# Nanobody replacements against diaminopimelate epimerase

We begin with a nanobody that has no well-defined position on its target, diaminopimelate epimerase from Bacillota. Every structure and effect here is predicted, and none rests on a binding measurement.

The target sequence: MRFWKYHGIGNDFILVEDFLGNLLDCAPALAEALCHRNFGIGGDGLVLITQDQGLYTMRIFNPDGTEAEMCGNAIRCVADHLFVQGYAAGETLYIDTLSGVKEISRVGDLYAVDMGEPQFSGADLPSGGAQAVETSRGSLQVYPVSMGNPHGVVFVDDLPAVDFSRLGPVLEKHPMWPAHANIEFVGVQHATALQVKVWERGAGPTLACGTGACAAAVWAARLGLAERQVTVQLPGGHLQIRWEDNNHVWMIGPAVRVFEGYYHNNIS

The starting nanobody: QLQLVESGGGLVQAGGSMRLSCAASRNIIIIIMGWHRQAPGKQRELVAKIGARNAEYADSVKGRFTISRDNTKNTVYLQMNSLKVEDTAVYYCAALSLATGQEYWGQGTQVTVSS

In silico complex, binder last:
């Protein structure tokens, strides 16, 4: 089985072309096998690229076999693959996902993804907006926003000094959240530069979180700490975030093809 | 624990200029800084506030006053031009920590505009 190993700022994927959708029924089991770091190829997910009447679809399967609806890092990798393979022309792609059709534009060596509009109220967010949360390290202001999933943004004076492993779980699972949330600890370097560490809901620390970068940038701009166009430094690399006048948030970042190969499928 | 110290106030003729300074006791990067004023017999009002680059002004001072910040010196400034007698007030530096939600106030500096 032919595959391409990609990453978007350290979030790595095994891309497989499955234009007829023949692998979808076995994709959960295939993801468990292929994503394994010691016994498989290794990756944060298996990405199947399917097609129906000229519309490409991205399907993402986590290492535990569960399916994700969307990932901003994965979709940049799919876009790069489609351009490099000569399947796409021009500068703009539309890729279908379980969360709908997404627009991706090629911008030099980078890919810009329309991440949609931020929501500051909703069923997954606290009803009162920003809240002070008491912790063992003192009071922290938590700024809630949804990018389709819930985020709590926390601004800090000294990001390296944050007790991330202690504070992350407390804030993720705090009673303010109806169904827990992703937590962004944000250091403001200057008006166009943020440094962010993300504690992802259900996953803990990660190298890259596209919606987390968007959440951090949106609140930094809303609070007057940053401009609406910023660079966000994550542990895995940099993303540019643009909060446009039409209220859509664009995420611009790289996609890196690391290697390609053939997986010897001996599972029958 | 944030301390704010205003300076630069005093007496000035109408039409003149003056610059106020506010020195903070620690870095102000994630702190919204601002100036408020209180004229005799009136309520305290916002004059200007500044985040990283975005400044907001009261209508009565737009085009005449400019707020700026120097994070390397932990200082915020209010440049006041074309001063009017109605600008006479005690000017207070204010800070809001976005990390904790705590507000901080300076002791104020008197500005008197004579006709």
């Amino acid at each position: 089985m032919r595959f391409w190993k990609y990453h978007g700022i350290g979030n790595d994927f095994i891309l497989v072309e499955d234009f007829l959708g023949n692998l979808l029924d076995c994709a959960p089991a295939l993801a468990e096998a292929l994503c394994h770091r010691n016994f498989g190829i290794g990756g944060d997910g298996l990405v199947l690229i399917t097609q129906d009447q000229g519309l490409y679809t991205m399907r993402i399967f986590n290492p535990d076999g569960t399916e994700a609806e969307m990932c901003g890092n994965a979709i940049r990798c799919v876009a790069d693959h489609l351009f490099v393979q000569g399947y796409a022309a021009g500068e703009t792609l539309y890729i279908d996902t379980l969360s709908g059709v997404k627009e991706i534009s090629r911008v030099g060596d980078l890919y810009a993804v329309d991440m949609g509009e931020p929501q500051f109220s909703g069923a997954d967010l606290p009803s009162g907006g920003a809240q002070a949360v008491e912790t063992s390290r003192g009071s922290l202001q938590v700024y809630p926003v949804s990018m389709g999933n819930p985020h709590g943004v926390v601004f800090v004076d000294d990001l390296p000094a944050v007790d991330f492993s202690r504070l992350g779980p407390v804030l993720e699972k705090h009673p303010m959240w109806p169904a827990h949330a992703n937590i962004e600890f944000v250091g403001v370097q200057h008006a166009t530069a943020l440094q962010v560490k993300v504690w992802e809901r259900g996953a803990g620390p990660t190298l890259a979180c596209g919606t987390g970068a968007c959440a951090a940038a949106v609140w930094a701009a809303r609070l007057g700490l940053a401009e609406r166009q910023v660079t966000v430094q994550l542990p895995g690399g940099h993303l540019q975030i643009r909060w446009e006048d039409n209220n859509h948030v664009w995420m611009i970042g790289p996609a890196v093809r690391v290697f390609e190969g053939y997986y010897h499928n001996n599972i029958s | 624990q944030l301390q704010l110290v205003e300076s630069g106030g005093g007496l000035v003729q109408a039409g003149g200029s003056m610059r106020l300074s506010c020195a903070a006791s620690r870095n102000i990067i994630i702190i919204i800084m601002g100036w408020h004023r209180q004229a005799p017999g009136k309520q305290r009002e916002l004059v200007a506030k500044i985040g990283a680059r975005n400044a907001e002004y009261a209508d009565s001072v737009k085009g005449r006053f400019t707020i700026s910040r120097d994070n390397t010196k932990n200082t915020v400034y209010l440049q006041m031009n074309s001063l009017k007698v109605e600008d006479t007030a005690v000017y207070y530096c204010a800070a809001l920590s976005l990390a904790t939600g705590q507000e901080y106030w300076g002791q104020g500096t008197q500005v008197t505009v004579s006709s």

Residues are numbered sequentially along each chain, without an antibody numbering scheme. We compare each variant with the reference, meaning the best design so far.

## I30V

Binder I30 lies in CDR1, and with the pose uncertain, we cannot name its partners. Shortened to valine, it gives a predicted loss, so the starting design remains the reference. The variant's placement is just as uncertain. Less nonpolar surface may be the cost, but we have no contacts to confirm that.

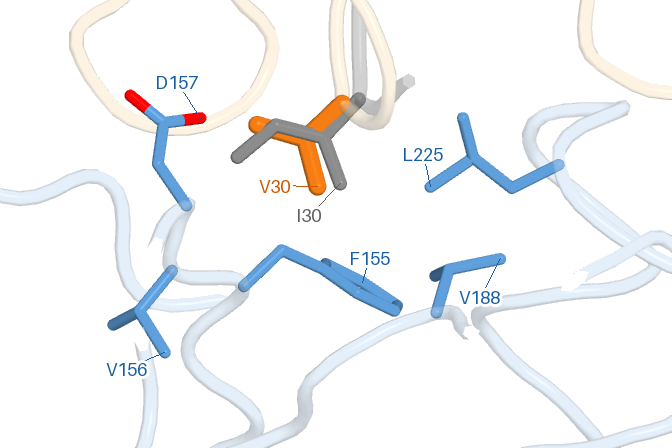
I30V, with the old side chain gray, the new one orange, and target F155, V156, D157, V188 and L225 blue. Each close-up shows one of several predicted models, with close polar atoms joined by dashes; the description keeps to bonds found in a majority of the models.

## G51A

In CDR2, binder G51 also has no partners we can assign. With alanine here, the nanobody is predicted to bind better, and this becomes the reference. A51 only grazes target L223 and G224, so the benefit may come partly from restricting a flexible backbone.

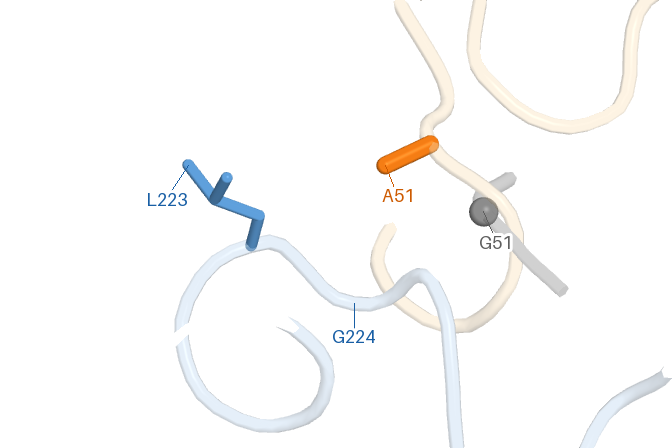
G51A beside target L223 and G224.

## R53A

Binder R53, in CDR2, makes a backbone-to-backbone hydrogen bond with target G224 and rests against target E227. Alanine brings a large predicted gain, and we carry it forward with G51A. A53 keeps the hydrogen bond and now lies against target A226. Arginine near glutamate may look attractive, but a small side chain probably fits this target loop more easily.

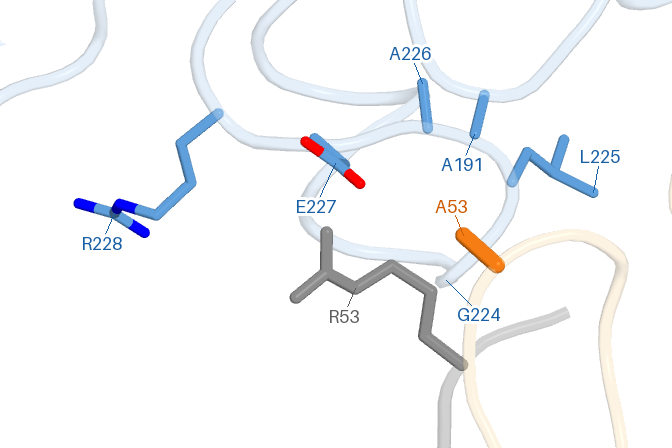
R53A with target A191 and the stretch from G224 to R228.

## L98Y

Now to CDR3, where binder L98 hydrogen-bonds through its backbone to target Y143 and nestles against target L223 and L225. The tyrosine variant is predicted to bind far worse, and we keep leucine. The nanobody no longer has a reliable placement. A plausible reading is that a long ring with a polar tip cannot fit where leucine meets leucine.

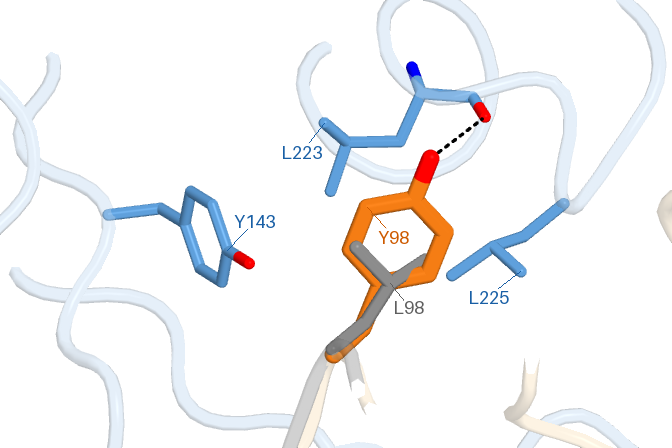
L98Y among target Y143, L223 and L225.

## A51G

In the current reference, binder A51 sits against target G224. Returning it to glycine causes a large predicted loss, so alanine stays. G51 makes only faint contact with G224. This agrees with the earlier comparison: the methyl group seems to fill a small space, steady CDR2, or both.

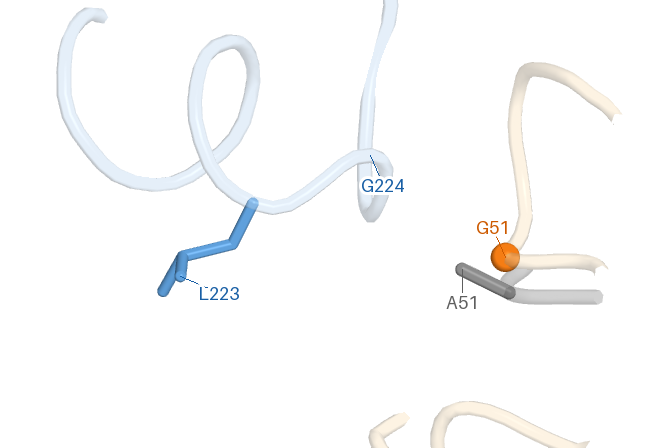
A51G next to target L223 and G224.

## G101H

Binder G101, in CDR3, just brushes target Q141. Put histidine there and the design is predicted to bind far worse, leaving the reference unchanged. No dependable pose emerges, so contacts cannot tell us why. The loop may need glycine's small size or its unusual backbone freedom.

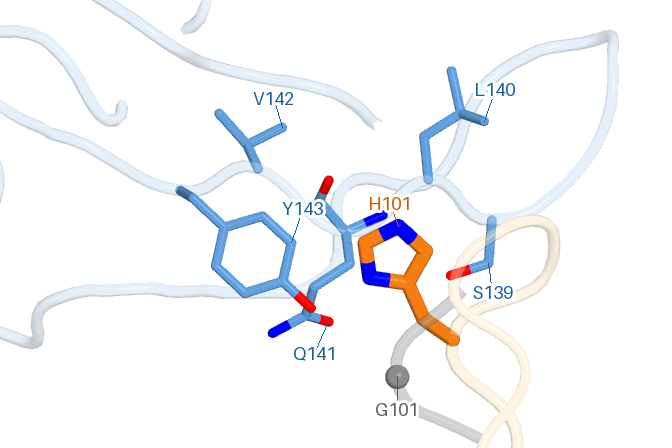
G101H, laid onto the earlier design's pose, with target S139 through Y143.

## A99Y

Nearby in CDR3, the backbone of binder A99 hydrogen-bonds to the backbone of Q141, on a target strand. Tyrosine produces a large predicted loss, and A99 is retained. The variant cannot be placed with confidence. Although tyrosine has the same backbone groups, its bulk may keep them from approaching the strand.

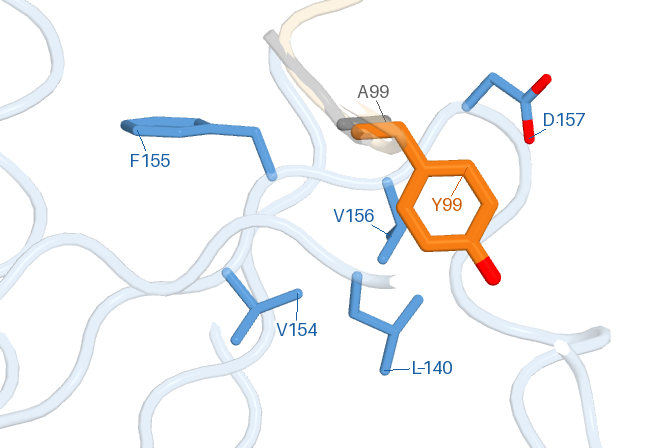
A99Y with target L140 and V154 through D157.

## I30P

Back in CDR1, binder I30 now has identifiable partners: target F155, V156, D157 and V188. With proline, the nanobody is predicted to bind far worse, so we set this variant aside. Its position on the target becomes uncertain. Proline, like valine, lacks isoleucine's reach, and its ring may also distort the loop.

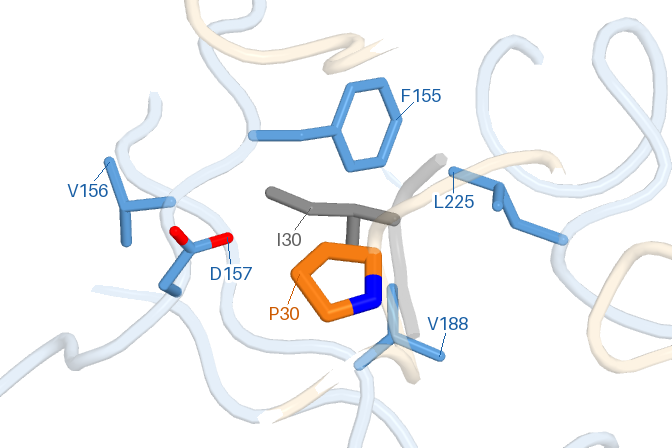
I30P with target F155, V156, D157, V188 and L225.

## A51L

Next, leucine replaces binder A51, which lies against target G224. The result is a predicted loss, and the reference keeps alanine. L51 reaches target L225, as does binder I30. However, binder A52 loses its contact with L225, and binder A53 loses both its hydrogen bond to G224 and its contact with target A226. The larger side chain appears to gain its own contact by displacing its neighbours.

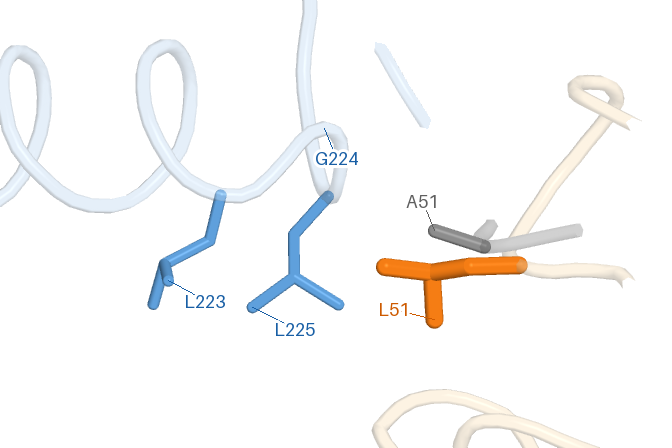
A51L beside target L223, G224 and L225.

## G101V

We return to binder G101 and its glancing contact with target Q141. Valine is predicted to bind far worse here, so glycine remains. Again the pose is unresolved. Since chemically different side chains both give large losses, the likely issue is room or loop shape.

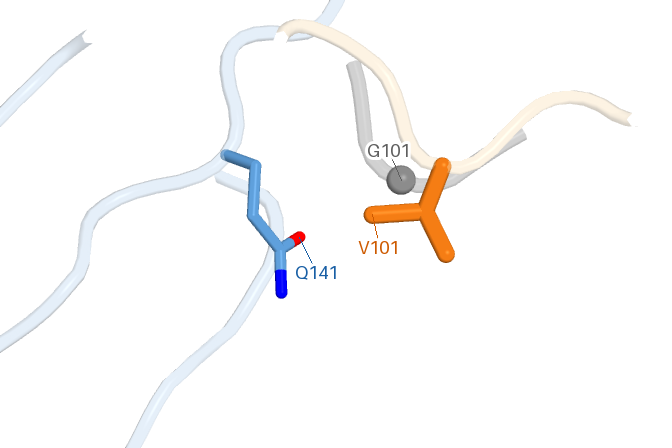
G101V near target Q141.

## A52L

Binder A52, in CDR2, rests on target L225. Replacing it with leucine yields a large predicted gain, and the reference becomes G51A+R53A+A52L. L52 keeps the L225 contact, extends to target H190 and A191, and forms a backbone-to-backbone hydrogen bond with target G224. Binder I30 also gains contact with L225. Leucine probably fills available space, burying nonpolar surface and seating the nearby backbone more snugly.

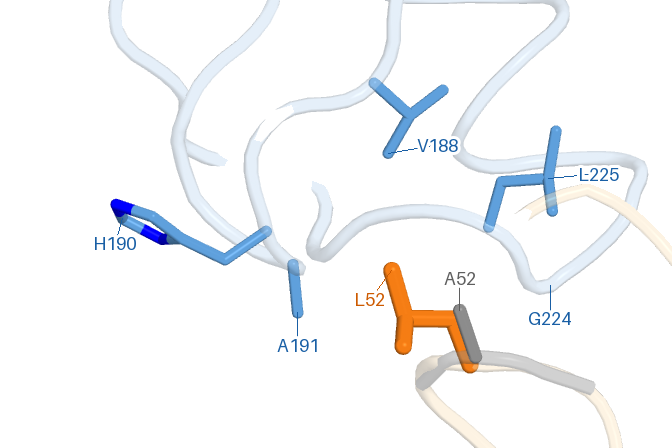
A52L with target V188, H190, A191, G224 and L225.

## T100V

In CDR3, binder T100 skims target A132, S139 and Q141. Valine leaves predicted binding essentially unchanged, and the reference keeps threonine. V100 makes the same light contacts. The side chains are similar in shape, which suggests that exchanging a hydroxyl for a methyl matters little at this spot.

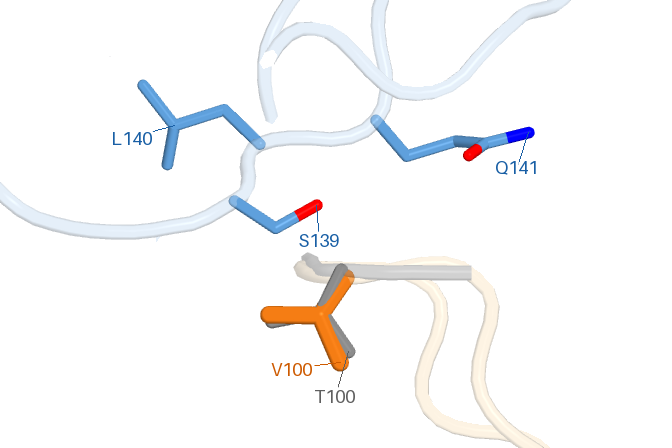
T100V alongside target S139, L140 and Q141.

## A51R

Binder A51 still lies against target G224, and this time the replacement is arginine. We see a large predicted loss, so A51 stays. R51 maintains the G224 contact and adds a hydrogen bond to the backbone of target L223. Those contacts do not explain the loss. Perhaps accommodating a long, charged side chain costs more than the bond returns.

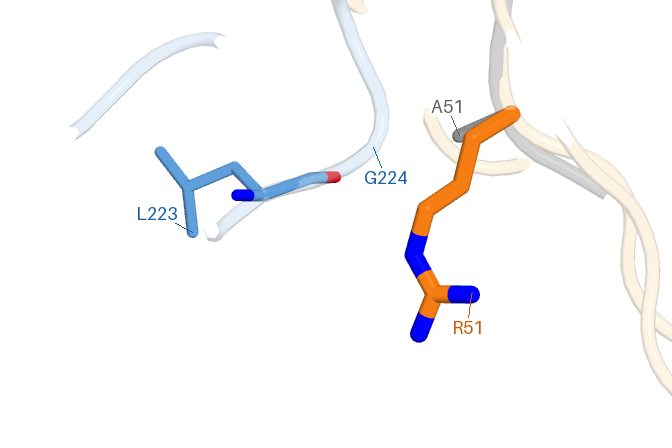
A51R with target L223 and G224.

## L52V

Binder L52 contacts target H190, A191 and L225 while its backbone bonds to target G224. The valine variant is predicted to bind worse, and we retain leucine. V52 preserves the hydrogen bond and the contacts with A191 and L225, but no longer reaches H190. Alanine also falls short of H190, so leucine's length is the likely advantage.

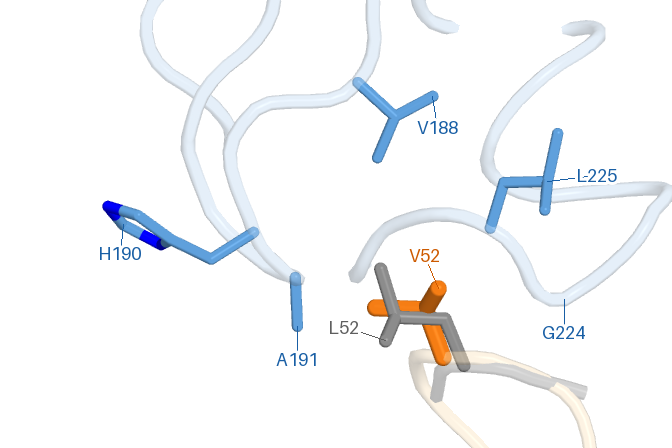
L52V with target V188, H190, A191, G224 and L225.

## G51A+R53A+A52L

The best design overall carries these CDR2 replacements. It is predicted to bind far better than the starting nanobody, and its interface is modelled with confidence.

Its sequence: QLQLVESGGGLVQAGGSMRLSCAASRNIIIIIMGWHRQAPGKQRELVAKIALANAEYADSVKGRFTISRDNTKNTVYLQMNSLKVEDTAVYYCAALSLATGQEYWGQGTQVTVSS

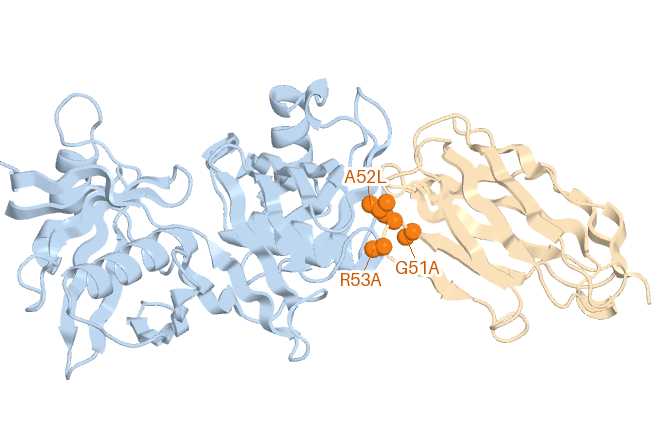
The whole final complex, with the target pale blue, the binder pale orange, and the side chains changed by G51A+R53A+A52L as orange spheres.

So what does this target want from a binder? The predictions favor a CDR2 that lies close to the target loop around G224, with binder positions 52 and 53 bonding to it backbone to backbone. Position 51 does best with alanine, ahead of glycine, leucine and arginine. Position 52 benefits from leucine, a nonpolar side chain long enough to reach target H190, while position 53 prefers alanine to arginine.

In CDR1, binder I29 and I30 meet target V188, and I30 also covers target F155 through D157 and L225. Isoleucine is favored over valine or proline at 30, while 29 is untested. In CDR3, binder L98 and A99 supply backbone hydrogen bonds to target Y143 and Q141, with the leucine lying against target L223 and L225. Position 100 accepts threonine or valine, and 101 favors glycine.

Above all, the predictions argue against proline at binder position 30 and added bulk at 51, 53, 98, 99 or 101. Among the replacements tried, growing beyond alanine pays off only at 52.